Q: How does a small helical binder cover a patch of aromatic and aliphatic side chains while also satisfying the charges and backbone groups around it? That is the problem posed by this site on a putative bacterial endonuclease.

The target sequence is: MAGLVPAIYVRQHAIMHGGWVYILASAPNGILYVGVTSDLIRRIYEHRNGLVPGFTKRCGVKLLVYFERYEDIQTAIQREHNIKHWSRTWKVRLILRDNPEWKDLYDTIVQ

The starting minibinder, of 64 residues, is: QEEGESEEEREARVASIMNMLKSLLVIYKKNGKKPKLNKHMQELLKKLPEEEREKFMRMFKESQ

A: All structures and binding effects here are computed, and none has been tested experimentally. In the starting design, our first lead, binder helix 1 lays M20, L24 and I27 across a patch that includes target W20, I41, F67 and I109. A loop reaches the target's C-terminal end, and helix 2 meets target K103, L105 and T108.

Q: Would the N19S mutation hurt the binder's grip on the target?

A: Yes, it is predicted to weaken binding greatly. Binder N19, in helix 1, only grazes target R69, and the serine variant cannot be placed reliably on the target. So slight a contact does not explain the loss.

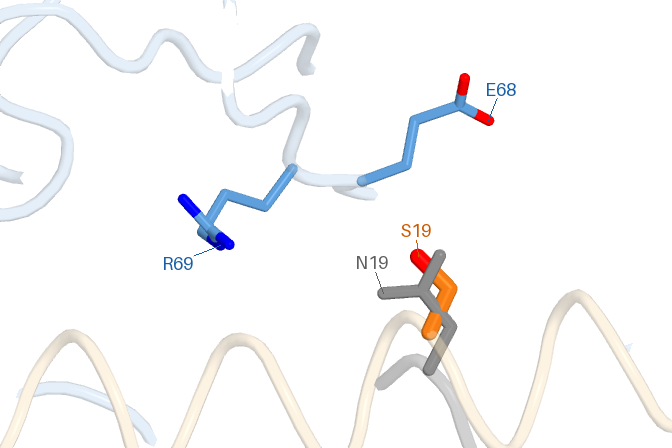
Binder mutation N19S near target E68 and R69, with the old side chain gray, the new one orange and target residues blue. Only one of the repeated predictions is pictured each time, with dashes for its possible hydrogen bonds; the discussion ignores those that don't recur across predictions.

Q: Does binding get worse or better with M20W?

A: Worse, by the prediction. Binder M20, in helix 1, rests against target F67 and D98. Tryptophan yields no dependable pose, perhaps because its rigid rings cannot follow a surface that flexible methionine fits.

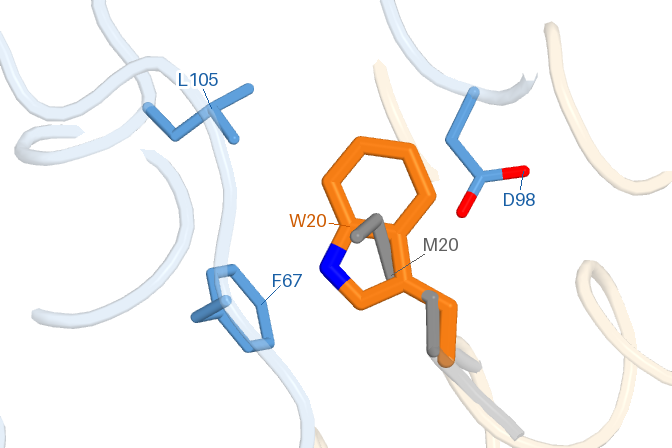
Binder mutation M20W with target F67, D98 and L105.

Q: Does binding rise after I27Q?

A: No, it is expected to fall sharply. Binder I27, in helix 1, nestles against target W20, I41 and I109. The variant's placement is uncertain, but a polar amide would plausibly give up water here without finding hydrogen-bond partners.

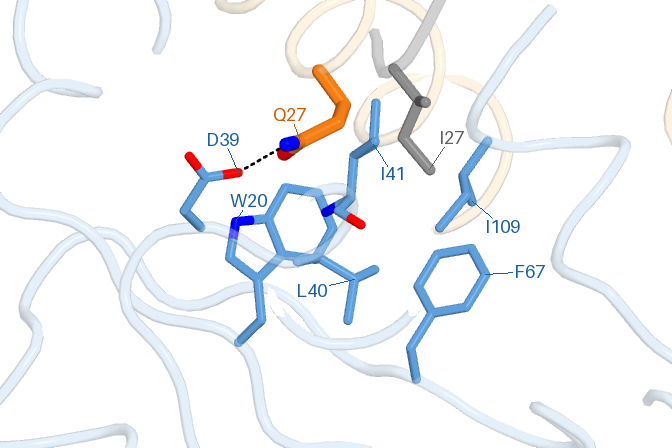
Binder mutation I27Q with target W20, L40, I41, F67 and I109.

Q: Does H40Q make the binder stick better?

A: No, it makes predicted binding much worse. Binder H40, in helix 2, lies against target L105 and T108, and no convincing complex emerges with glutamine. Both side chains can hydrogen-bond, so the shape of histidine's flat ring may be what matters.

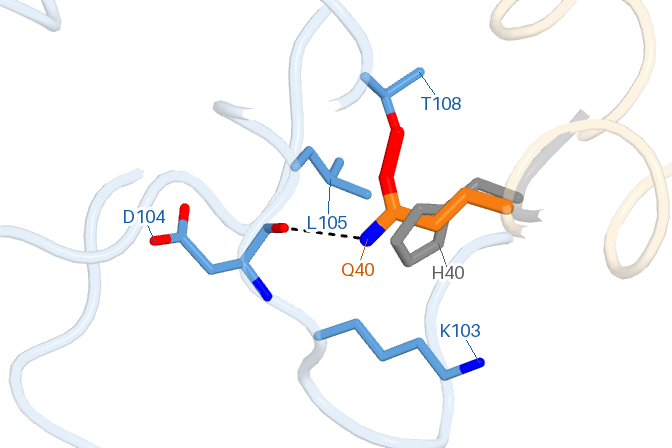
Binder mutation H40Q with target K103, D104, L105 and T108.

Q: Would K34Y be a step backward?

A: Yes, modelled binding worsens. Binder K34 sits in the loop without a lasting target partner, and the tyrosine variant has no well-defined pose. The contacts offer no explanation.

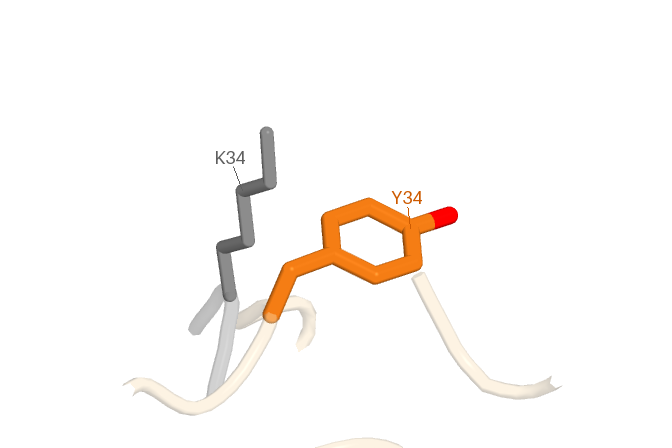
Binder mutation K34Y, with no target residue near enough to draw.

Q: Does N38F/E43L make the association less stable?

A: Yes, much less stable in the prediction. Binder N38, in the loop, brushes target T108 and Q111, while binder E43, in helix 2, forms a salt bridge with target K103. Leucine cannot keep that charge pair, but with simultaneous mutations and an uncertain pose, neither can be singled out.

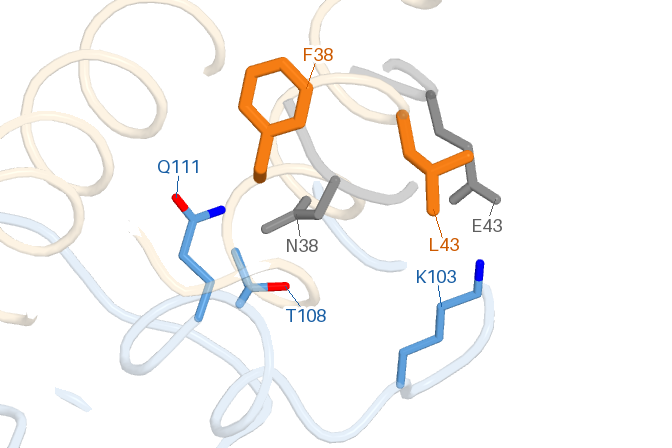
Binder mutations N38F/E43L laid onto the earlier design's pose, with target K103, T108 and Q111.

Q: Would M20L hurt the binder's grip?

A: Yes, it is expected to weaken binding. Leucine stays hydrophobic, yet gives no trustworthy arrangement to replace binder M20's packing on target F67 and D98. Since tryptophan also loses ground, this spot seems to suit a slender, unbranched chain.

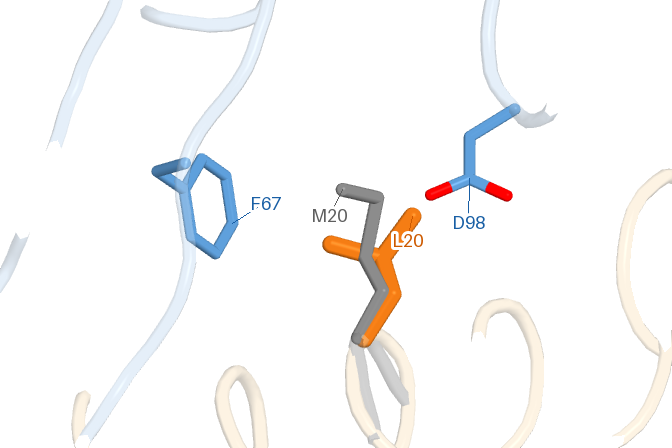
Binder mutation M20L with target F67 and D98.

Q: Is binding worse or better with H40Y?

A: Worse, as modelled, though less so than with glutamine. Tyrosine keeps a ring where binder H40 meets target L105 and T108, but the complex is poorly defined. Histidine's compact size and ring nitrogens may both count.

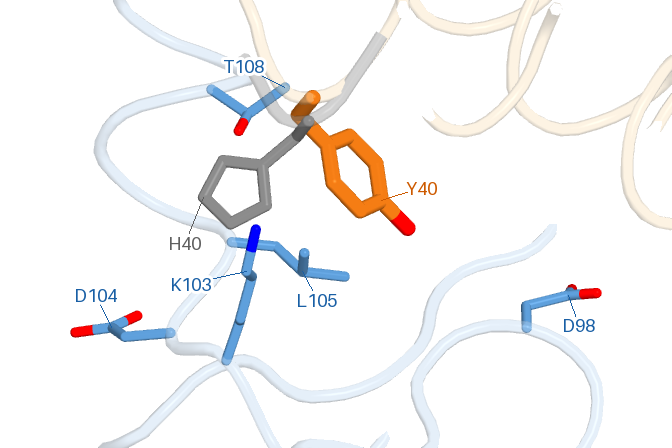
Binder mutation H40Y with target D98, K103, L105 and T108.

Q: Determine whether binding rises after S16K/K33N.

A: No, computed binding falls steeply. Binder S16, in helix 1, hydrogen-bonds to target D98, and binder K33, in the loop, to the backbone of target V110 and Q111. The variant finds no clear position. Lysine may be too long for the first role or asparagine too short for the second, and this trial cannot tell which.

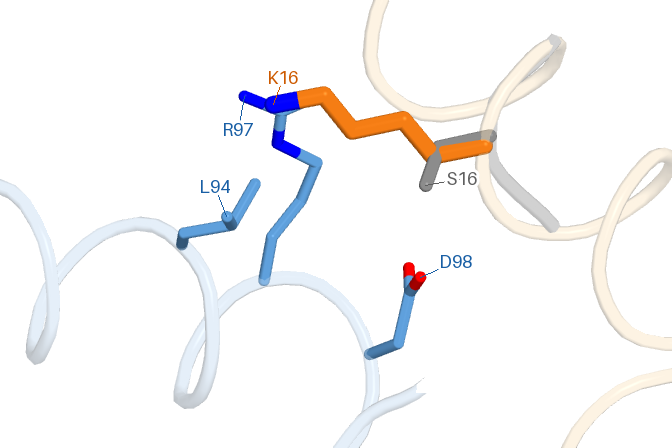
Binder mutation S16K laid onto the earlier design's pose, with target L94, R97 and D98.

Q: Does K34R make the binder stick better?

A: No, predicted binding stays roughly where it was. Arginine keeps the loop's positive charge and, like lysine, has no consistent target contact. Elsewhere, binder L44 gains packing on target D98 while binder E43 comes near the like-charged target E101, effects that may cancel. The starting design remains the current lead.

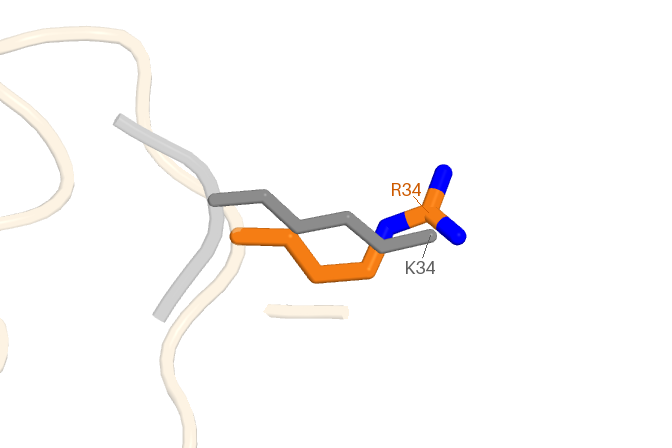
Binder mutation K34R, with no target residue near enough to draw.

Q: Would L24Y be a step backward?

A: No, it is a predicted step forward. At this helix 1 position, tyrosine keeps leucine's packing on target F67, T108 and I109 and adds a hydrogen bond to T108. A ring tipped with a hydroxyl plausibly suits the polar edge of a greasy patch. Binder M20 also gains target Y66, binder I27 gains target F67 and binder K36 gains target Q111, although binder Y28 leaves target I109. The L24Y variant becomes the current lead.

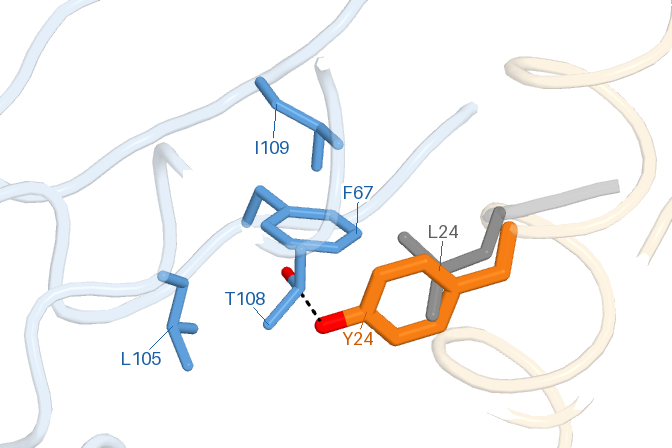
Binder mutation L24Y with target F67, L105, T108 and I109.

Q: Does I27K make that lead's association with the target less stable?

A: Yes, the modelled association is far less stable. Binder I27 is now surrounded by target W20, I41, F67 and I109, and lysine leaves the binder without a reliable placement. As with glutamine, the likely cost is burying a water-loving group among nonpolar ones.

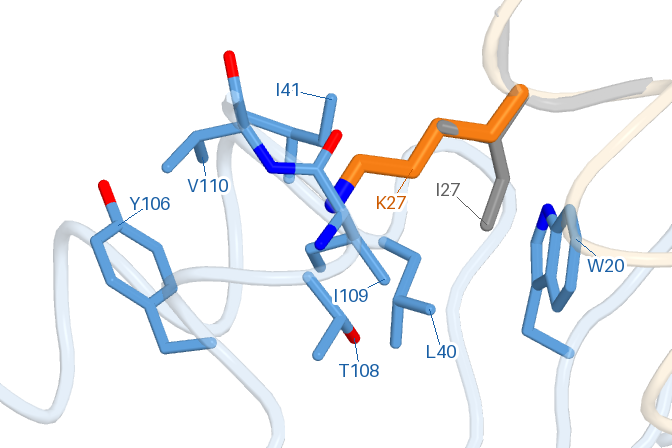
Binder mutation I27K laid onto the earlier design's pose, with target residues including W20, L40, I41 and I109.

Q: Would N38L hurt the grip?

A: Yes, predicted binding weakens. In the current lead, binder N38 leans on target T108, whereas leucine holds no lasting contact. Binder N31 and K34 pick up packing, but binder M20 loses target F67, binder E9 its salt bridge with target R93, and binder N19 its hydrogen bond to the backbone of target R69. This suggests that a loop residue can influence how helix 1 is seated.

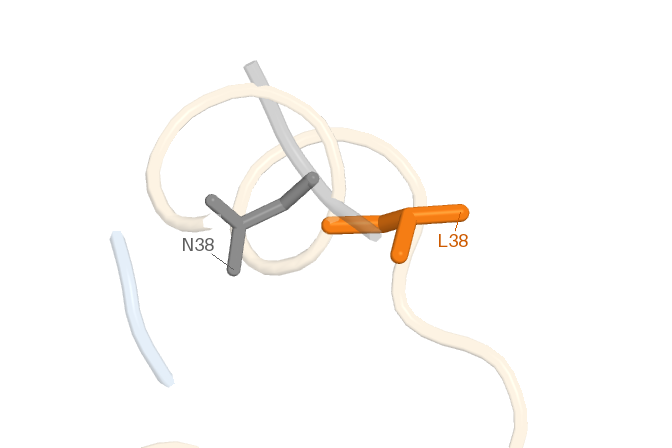
Binder mutation N38L, with the old binder laid onto the new pose and no target residue near enough to draw.

Q: Does binding get worse or better with K47R?

A: Better, according to the prediction. Binder K47, in helix 2, only skims target R97 and P100. Arginine hydrogen-bonds to the backbone of R97 and packs against P100, probably helped by its longer reach and flat guanidinium group. The backbone of binder I17 also gains a hydrogen bond to target D98, while binder N19 loses its bond to target R69. K47R joins L24Y in the current lead.

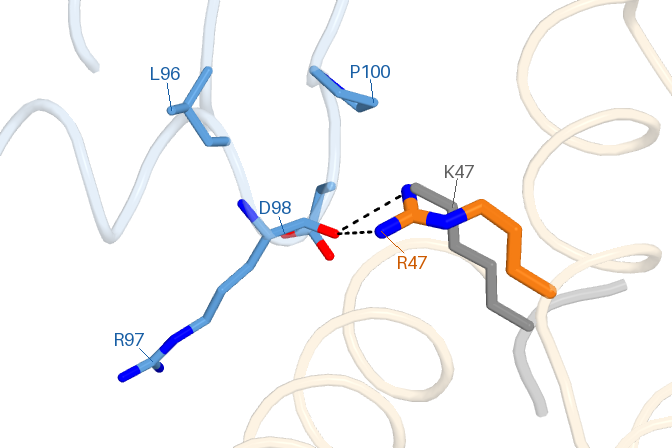
Binder mutation K47R with target L96, R97, D98 and P100.

Q: Does binding rise after S23N/K30E?

A: Yes, it is predicted to rise greatly. Both positions lie in helix 1. Binder N23 keeps serine's contacts with target W20 and F67, adds target E68, and hydrogen-bonds to the backbone of target F67 and R69. An amide, being both donor and acceptor, is a natural partner for a strand's backbone.

Binder K30 hydrogen-bonds to the backbone of target H17 but sits near the positive target R69. Glutamate replaces that likely repulsion with a salt bridge, and also packs against and hydrogen-bonds to target W20. Among the shifts elsewhere, binder V26 gains target W20 and binder Y28 loses its bond to the backbone of target T108. This trial cannot divide the credit, and both mutations enter the current lead.

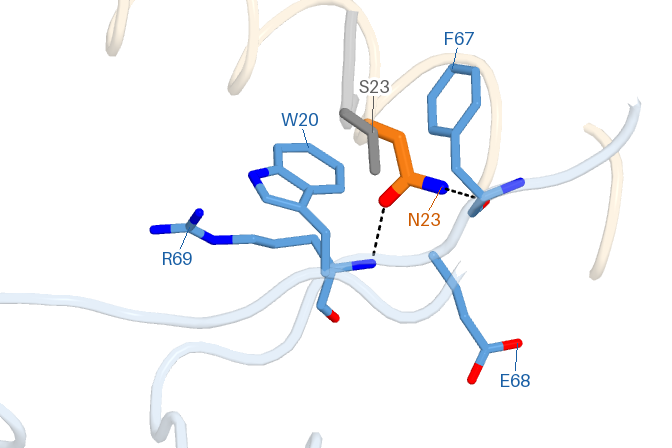
Binder mutation S23N with target W20, F67, E68 and R69.

Q: Does I27T/N38L make the binder stick better?

A: No, it makes computed binding much worse. Binder I27 covers target W20, F67 and I109, binder N38 rests on target T108, and the variant has no credible pose. A smaller, more polar threonine fits the pattern of losses at position 27, but N38L is unfavorable alone in an earlier lead, so both may contribute.

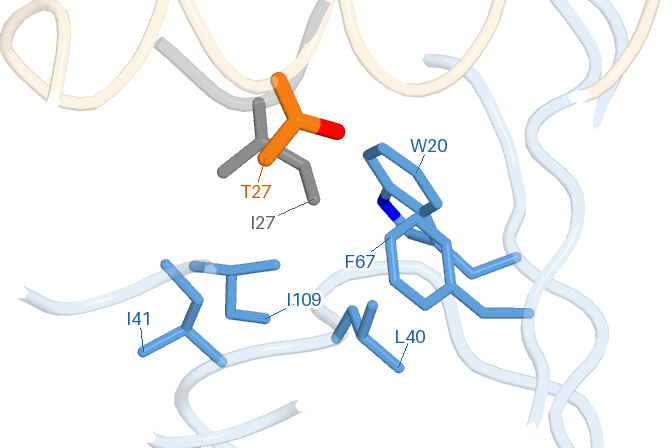
Binder mutation I27T with target W20, L40, I41, F67 and I109.

Q: Would N23S/Y24L be a step backward?

A: No, the prediction is more like standing still, and the current lead is kept. Binder S23 still touches target W20 and F67, and binder L24 packs against target F67, T108 and I109, but the hydrogen bonds from both positions disappear, as does the one from binder E30 to target W20. New packing of binder I27 on target L40 and I41, and of binder A12 on target R97, may compensate. The result hints that K30E supplies much of the gain from S23N/K30E, though it is never tried alone.

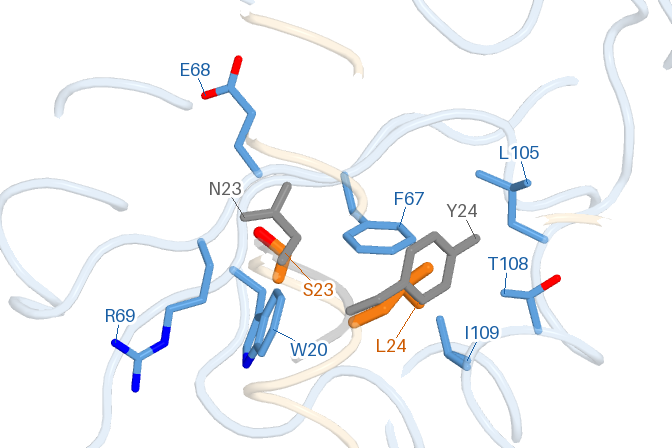
Binder mutations N23S/Y24L with target residues including W20, F67, R69, T108 and I109.

Q: Which design is best overall?

A: The lead carrying S23N/L24Y/K30E/K47R, which has a confidently modelled interface and is predicted to bind far better than the start.

Its sequence is: QEEGESEEEREARVASIMNMLKNYLVIYKENGKKPKLNKHMQELLKRLPEEEREKFMRMFKESQ

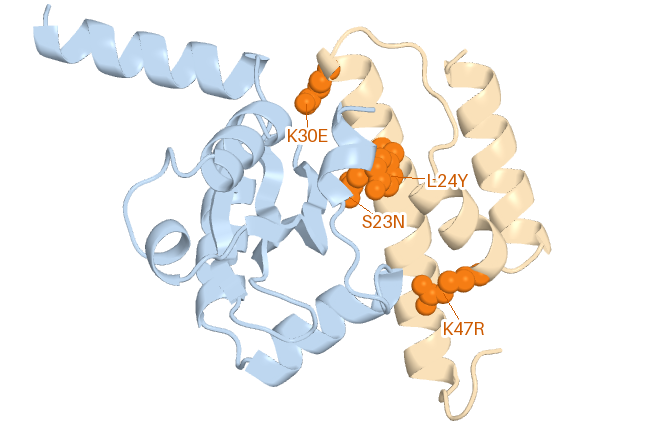
The whole final complex, with the target pale blue, the binder pale orange and side chains that differ from the start as orange spheres.

Q: What does this target want from a binder?

A: The predictions favor a closely fitted nonpolar center, with isoleucine at binder position 27 against target W20, F67 and I109, and flexible methionine at binder position 20 against target Y66, F67 and D98. Beside it they favor compact binder H40, which packs on target L105 and hydrogen-bonds to the backbone of target D98.

Around that center they favor matched polar partners, with binder R47 reaching the backbone of target R97 and, on evidence from paired mutations only, binder E30 facing target R69, binder E43 facing target K103, binder S16 bonding to target D98 and binder K33 to the backbone of target V110. Binder N23 and Y24 add hydrogen bonds, though serine and leucine together do about as well once E30 and R47 are present.

The predictions disfavor polar or charged residues at binder position 27, tryptophan or leucine at 20, and glutamine or tyrosine at 40. Sparse contact does not make a position safe to change, since N19S, K34Y and N38L all weaken modelled binding.